# Designing a minibinder against an Aeropyrum CopG domain protein

The target is the ribbon-helix-helix protein CopG domain-containing protein from Aeropyrum.

Target sequence, possibly one domain of the protein: MAKRRFGVSIPEDLAQRLDEASRRLGVERSRLVEKAVEALLEDYRHLLTRHSCSGIIIVSCPPRGEAEIATAVEKFRDIVAARLHSHTTGRCIEAIIVEGDSMRIAMLHRQLESVGCGARYISMPLHP

Starting binder: SNIVRVEVRAARRDGRVHIVYDAYDERGRRARVPVVLFGRPSPELIRLTARIATAMRRRALAAQ

Structure prediction before any mutation:
């Protein structure tokens, strides 16, 4: 597999945490960065190309975040197909099934992150 | 713990379908996963939400 070299500049404390992770996991820094870039691009794939898509946003918040999730869902109701909610041990966990314009899905994802929730997007075809 | 009973309730409100799945284990502990479906849900979407709700109920019962 062909590889391309490039340099980056990151804050010193982040670089130190990366070095520590590399030592503790026995994994080269370049491979950790590669995995991080892959994850980032997966999360923002819908921003890079405009298309109709479907998937699931998994959200994990403290209980006070429930109102923020509800507000976001109503604002983006045009792309929200379903919402499943569960509480466990003081956390609000939701699965939000989305279908529609990839840009609108990306905006919802960012809004959920901006209110302090952990949010992951999983692309998922909903047809057989 | 084993799920020994499941109750399903559904209602329509404000262009939404609200489904509540209540599962009970052999000790009577309840796990509830409310599901809201928007618009006119396809059969595929209904099946997907049922599968996700089942996984969430099992996780909730295991955490009790």
């Amino acid at each position: 597999m062909a590889k391309r070299r490039f340099g980056v500049s990151i804050p010193e404390d982040l670089a130190q945490r990366l070095d520590e992770a590399s030592r503790r996991l026995g994994v080269e820094r370049s491979r950790l960065v590669e995995k991080a870039v892959e994850a980032l691009l997966e999360d923002y794939r819908h921003l890079l190309t405009r298309h109709s898509c479907s998937g699931i946003i998994i959200v994990s918040c403290p209980p006070r975040g429930e109102a923020e999730i509800a507000t976001a869902v109503e604002k983006f109701r045009d792309i929200v197909a379903a919402r499943l909610h569960s509480h466990t041990t003081g956390r609000c966990i939701e699965a939000i099934i989305v279908e529609g314009d990839s840009m609108r899905i990306a905006m919802l994802h960012r809004q959920l992150e901006s209110v302090g929730c952990g949010a992951r997007y999983i692309s998922m075809p909903l047809h057989p | 713990s084993n799920i020994v009973r499941v109750e399903v309730r559904a209602a329509r409100r404000d262009g939404r379908v609200h489904i509540v799945y209540d599962a009970y284990d052999e000790r009577g502990r309840r796990a509830r996963v409310p599901v809201v479906l928007f618009g006119r849900p396809s059969p595929e979407l209904i099946r997907l939400t049922a599968r996700i709700a089942t996984a969430m109920r099992r996780r909730a019962l295991a955490a009790q």

All structures here are computed, and each change in binding reflects how a structure prediction model rates that variant's interface, with nothing measured.

## The binder's loops and helix face

The first candidate combines F38V, in a binder loop, with A53V, in its helix, and is predicted to be deleterious. In the starting binder, Phe38 rests against the target's Val80, Ala81 and Ala82 and shares a backbone hydrogen bond with that alanine at position 81, while binder Ala53 only grazes target Leu84. The variant cannot be placed reliably, so its contacts are unknown. Valine may be too short to cover the patch under the ring, but the added bulk at position 53 could also be responsible.

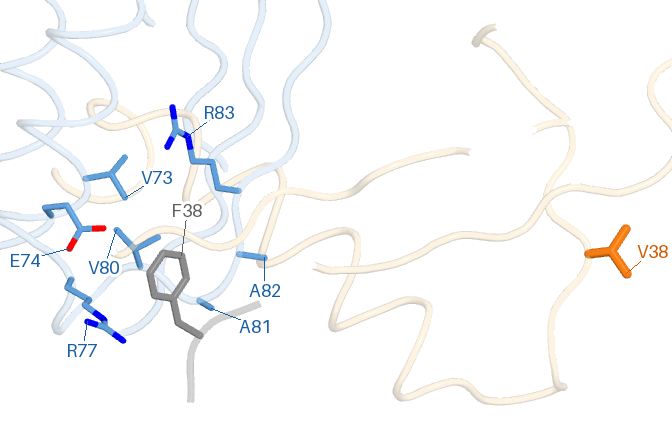
F38V overlaid on the earlier design's pose near target Val80, Ala81 and Ala82, with the old side chain gray, the new one orange and target residues blue. Dashes in these pictures mark polar contacts in a single prediction; the text goes by what most predictions agree on, which may be fewer bonds.

With D14T in a loop and I52F in the helix, the modelled interface deteriorates. Binder Asp14 originally makes a backbone hydrogen bond to target Arg77, and binder Ile52 lies against target Leu84. No dependable binding mode emerges afterwards. A rigid ring might crowd a space that suits isoleucine, though the two mutations cannot be separated.

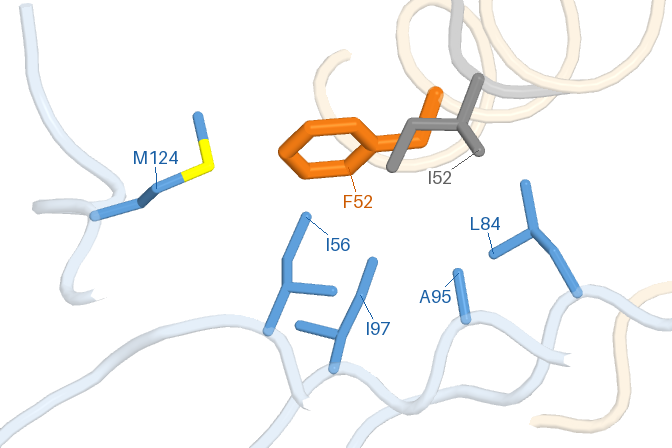
I52F beside target Ile56, Leu84, Ala95 and Ile97.

Pairing R32E, on the third strand, with L48Y, on the helix, is also predicted to be deleterious. Binder Arg32 has only marginal contact with target His85, whereas binder Leu48 makes a hydrophobic contact with target Ile97. The variant's position is uncertain, and either the charge reversal or the larger, more polar tyrosine could be the cause.

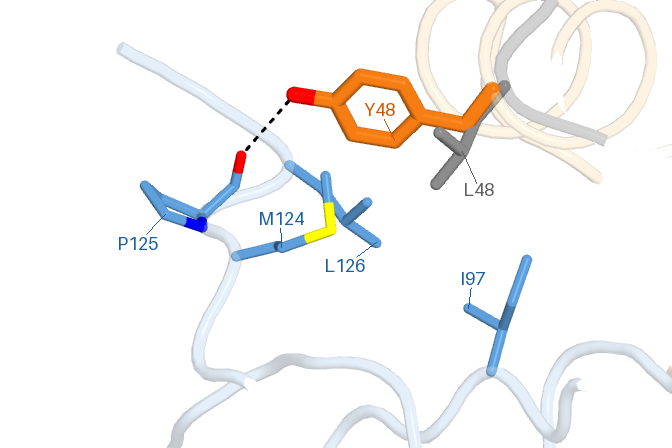
L48Y with target Ile97, Met124, Pro125 and Leu126.

Next come G15R in a loop and E44Q in the helix, and the modelled interface gets worse. Both binder sites are peripheral, with Gly15 brushing target Arg77 and Glu44 brushing target Leu126. Such faint contacts do not explain why the variant fails to dock convincingly.

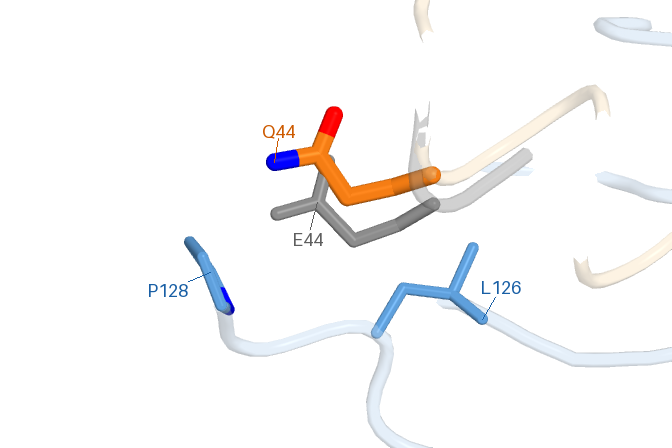
E44Q near target Leu126 and Pro128.

L45N, alone in the helix, is predicted to be deleterious. The binder's leucine nestles against target Ala81 and Ile97, and with asparagine there is no trustworthy placement. The two side chains are not far apart in size, so polarity is the likely problem: an amide needs hydrogen bond partners that these target side chains cannot offer.

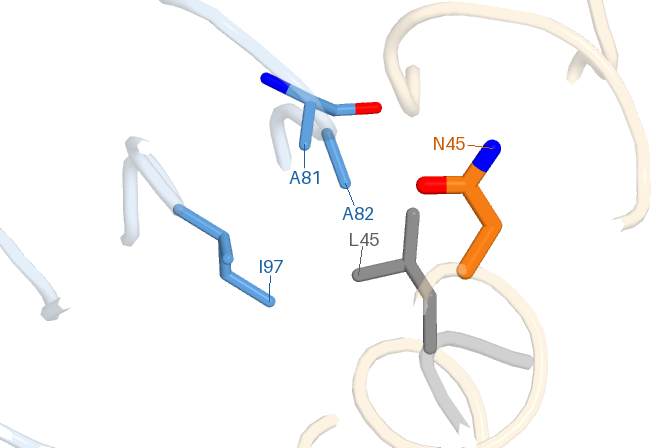
L45N overlaid on the earlier design's pose, with target Ala81, Ala82 and Ile97.

The modelled interface also deteriorates with the single loop mutation F38W. Binder Phe38 covers target Val80 through Ala82, but the tryptophan variant has no clear docking position. Since tryptophan is aromatic too, size or shape probably matters at this patch. The starting sequence is still the working design.

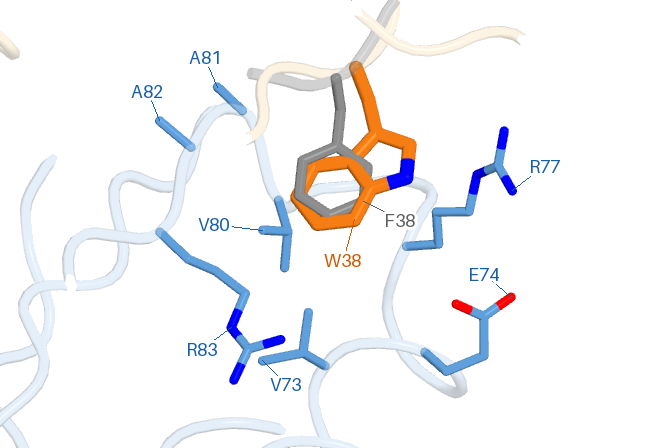
F38W among target Val73, Arg77, Val80, Ala81 and Ala82.

## The strands and the start of the helix

L37I, on the binder's third strand, is predicted to be strongly beneficial and enters the working design. Leucine packs against target Ala82, while isoleucine only skims target Ala81 and Ala82, so direct contacts do not account for the gain. One possibility lies in the backbone. Beta-branched residues favor an extended conformation, and this one sits between binder Val36 and Phe38, which both hydrogen bond to the target's strand. Isoleucine may help hold that stretch in shape for pairing.

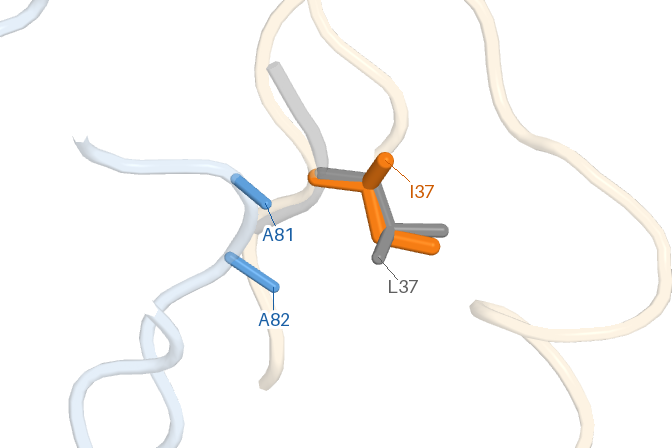
L37I next to target Ala81 and Ala82.

When R16F is made on the second strand, the modelled interface deteriorates sharply. Binder Arg16 forms a salt bridge with target Glu74, despite lying near the like charge of target Arg77. Phenylalanine removes both attraction and repulsion, and the complex is no longer predicted with confidence. This suggests that the salt bridge is worth more than the nearby positive charge costs.

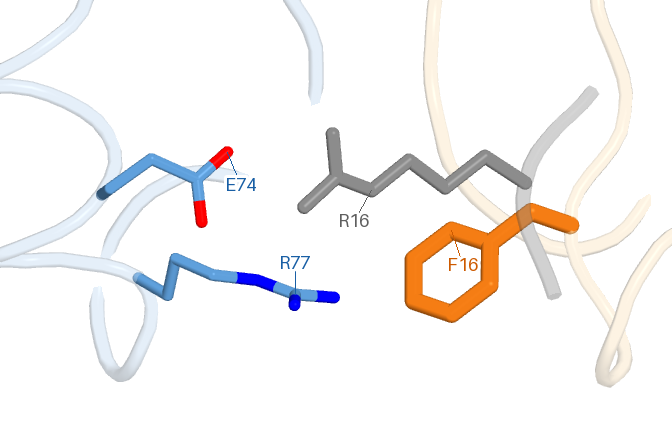
R16F overlaid on the earlier design's pose, with target Glu74 and Arg77.

The helix mutation L45Y is predicted to be strongly deleterious. Where binder Leu45 fits against target Ala81 and Ile97, tyrosine leaves the binder without a reliable position. Taken with the asparagine result, this points to a site that needs a nonpolar side chain of moderate size and accommodates neither an amide nor a long phenol ring.

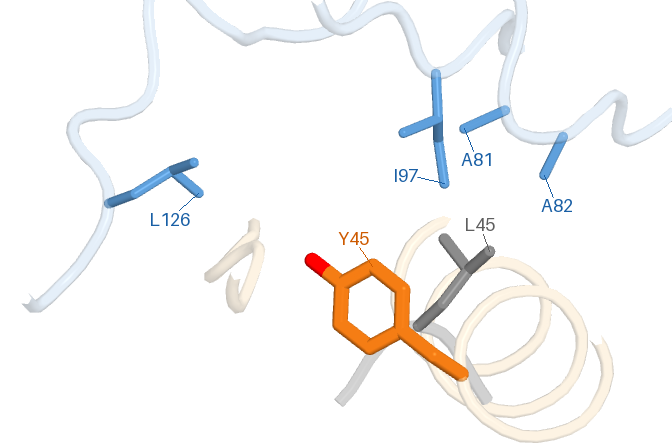
L45Y with target Ala81, Ala82, Ile97 and Leu126.

One position earlier, E44L comes out neutral in the prediction. The new leucine packs against target Leu126, which the glutamate hardly reached. An extra hydrophobic contact at the rim apparently adds little, and the working design keeps Glu44.

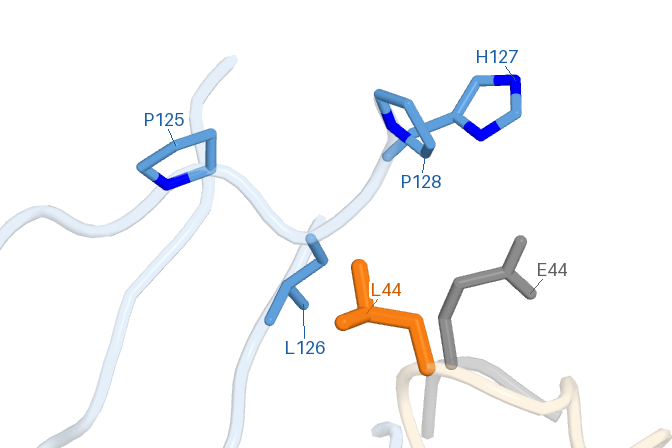
E44L alongside target Pro125, Leu126, His127 and Pro128.

## The paired strand and the far end of the helix

With P34S on the third strand and R59P late in the helix, the modelled interface improves, and both are carried forward. Binder Ser34 keeps the backbone hydrogen bond to target His85 but gives up proline's packing against it. Binder Arg59 lightly touched target Ile93, and its replacement has no consistent target contact. These changes offer no obvious explanation. Removing proline may let the strand adopt a more regular shape, whereas adding one usually disturbs a helix, but neither mutation is tested alone.

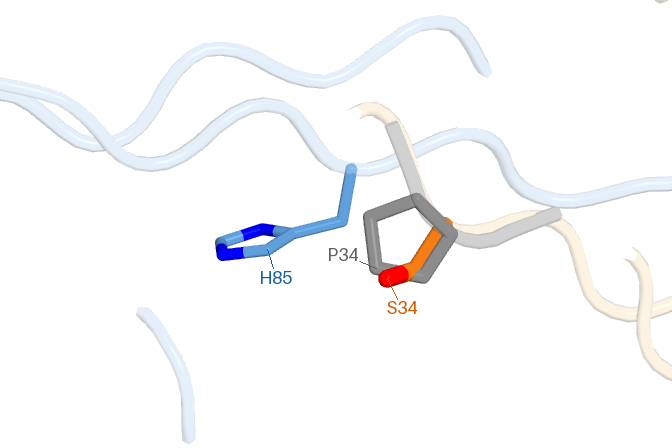
P34S opposite target His85.

S34V together with the helix mutation M56L is predicted to be neutral, so neither is kept. The backbone bond from binder position 34 to target His85 survives. Binder Met56 lies across target Leu84, His85, Ser86, Ile93 and Glu94, while the shorter leucine makes only glancing contact with Leu84, Ser86 and Ile93. Either methionine's reach is dispensable or the strand-favoring valine offsets its loss.

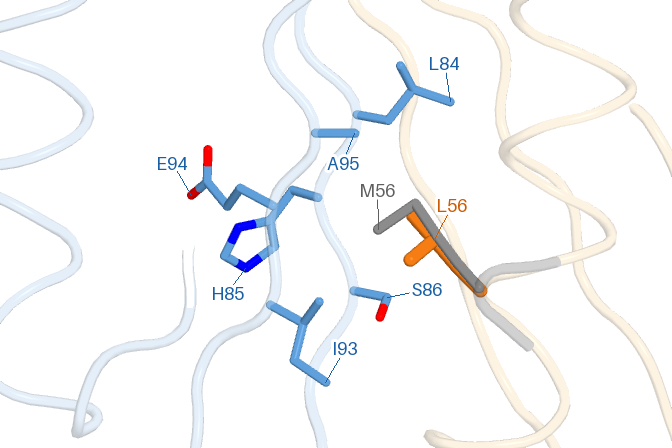
M56L facing target Leu84, His85, Ser86, Ile93 and Glu94.

Combining S34F and F38M leaves the modelled interface about as good as before. Binder Phe34 retains the backbone bond to target His85 and adds packing against it. In the working design, Phe38 now reaches target Val73 and Arg77 as well as Val80 through Ala82; methionine keeps all but the Arg77 contact and preserves the backbone bond to target Ala81. Elsewhere, binder Arg32 gains a backbone hydrogen bond to target Ser86, and binder Met56 loses its packing against target Ser86 and Glu94. Flexible, nonpolar methionine seems able to stand in for the ring, at least in this pairing. The working design is unchanged.

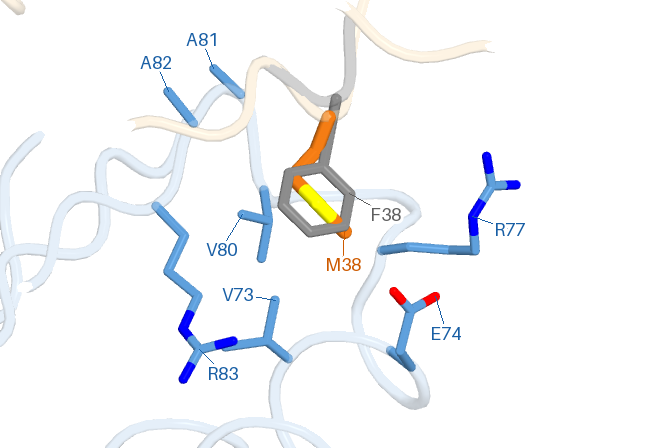
F38M with target Val73, Arg77, Val80, Ala81 and Ala82.

## The strand-to-helix connection and the C-terminus

G39R, in the loop after the third strand, and A60I, near the end of the helix, are together predicted to be beneficial, and both join the working design. Binder Gly39 offered a backbone hydrogen bond to target Ala81. Arginine instead packs against target Ala81 and Glu99, hydrogen bonds to the backbone of Asp78 and Glu99, and forms a salt bridge with Glu99, a natural use for a long side chain with a positive tip. Binder Ile60 settles against target Ser86 and Thr88, which alanine scarcely reached.

Other binder residues adjust too: Arg32 gains a backbone hydrogen bond to target Ser86, Phe38 reaches target Glu74, and Ala63 meets target Thr88, while Met56 loses its packing against target Ser86. Both mutations add plausible interactions, so the credit cannot be assigned to just one.

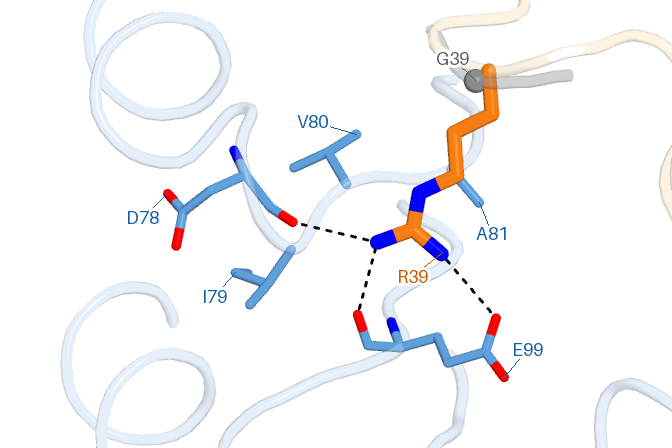
G39R with target Asp78, Ala81 and Glu99.

The candidate carrying V35R on the third strand and F38M in the loop shows a large deterioration of the modelled interface. Beforehand, binder Val35 sits against target Leu84, and binder Phe38 spans the target's helix and strand from Val73 to Ala82. Afterwards, no reliable arrangement is found. Because Met38 was tolerated earlier, suspicion falls on placing a charged arginine against the target's leucine, although the surrounding sequence differs and V35R is not isolated.

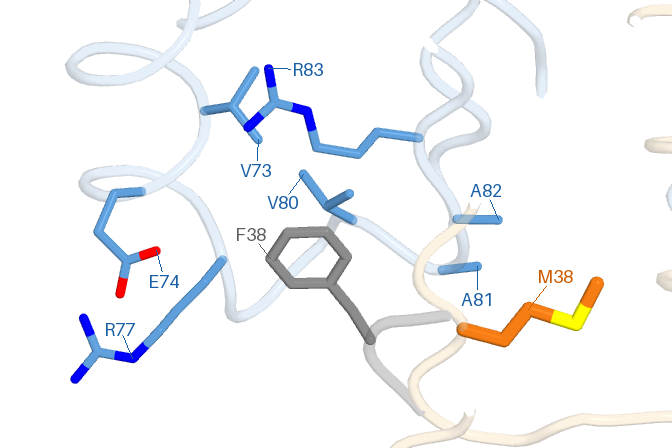
F38M near target Val73, Glu74, Arg77 and Val80 through Arg83.

A53N in the helix and Q64M at the C-terminus are predicted to be strongly deleterious as a pair. Binder Ala53 and Gln64 only just reach target Leu84 and Thr89, respectively, and the variant's contacts cannot be established. Position 53 may have little room beside the hydrophobic cluster on target Leu84. That would also fit the A53V candidate, but both results involve a second mutation.

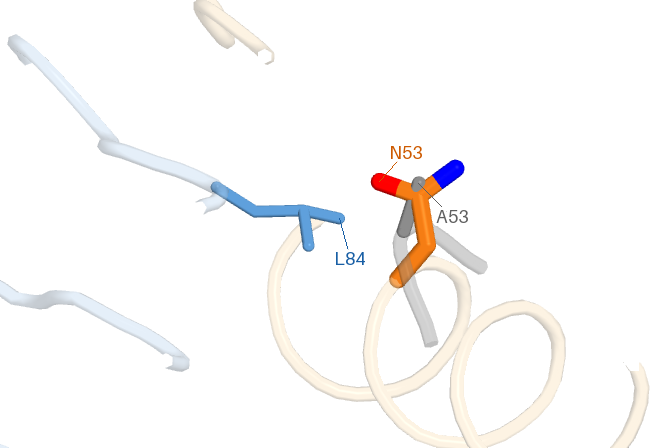
A53N beside target Leu84.

## The interface as a whole

The best design carries P34S, L37I, G39R, R59P and A60I. Its interface is confidently modelled and is predicted to be far better than that of the starting binder.

Final binder: SNIVRVEVRAARRDGRVHIVYDAYDERGRRARVSVVIFRRPSPELIRLTARIATAMRRPILAAQ

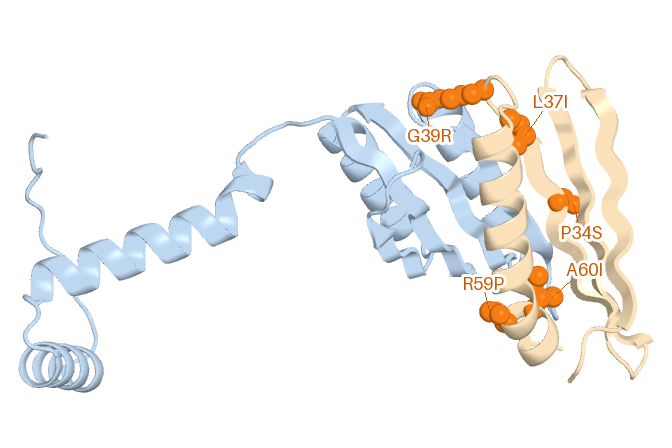
The final complex, with the target pale blue, the binder pale orange and side chains that differ from the start shown as orange spheres.

The predictions favor a binder that pairs with the target's strand, using backbone hydrogen bonds from binder positions 34, 36 and 38 to target His85, Arg83 and Ala81. Position 34 keeps its bond with quite different side chains. At position 37, isoleucine is strongly preferred to leucine even though it makes little contact.

Around that strand, they favor nonpolar side chains of fitting size. Binder Val33, Val35, Ile52 and Met56, along with Thr49, surround target Leu84, while binder Leu45, Leu48 and Ile52 cover target Ile97. Binder position 38 suits phenylalanine, or possibly methionine, against target Val73 and Val80 through Ala82. At the edges, the favored design pairs its Arg16 and Arg39 with target Glu74 and Glu99, and rests its Ile60 on target Ser86 and Thr88.

The clearest things to avoid in the binder, according to the predictions, are asparagine or tyrosine at 45, tryptophan at 38, and trading the salt-bridging Arg16 for phenylalanine. Paired mutations cast more tentative doubt on valine at 38, a charge at 35, aromatic rings at 48 and 52, and side chains larger than alanine at 53.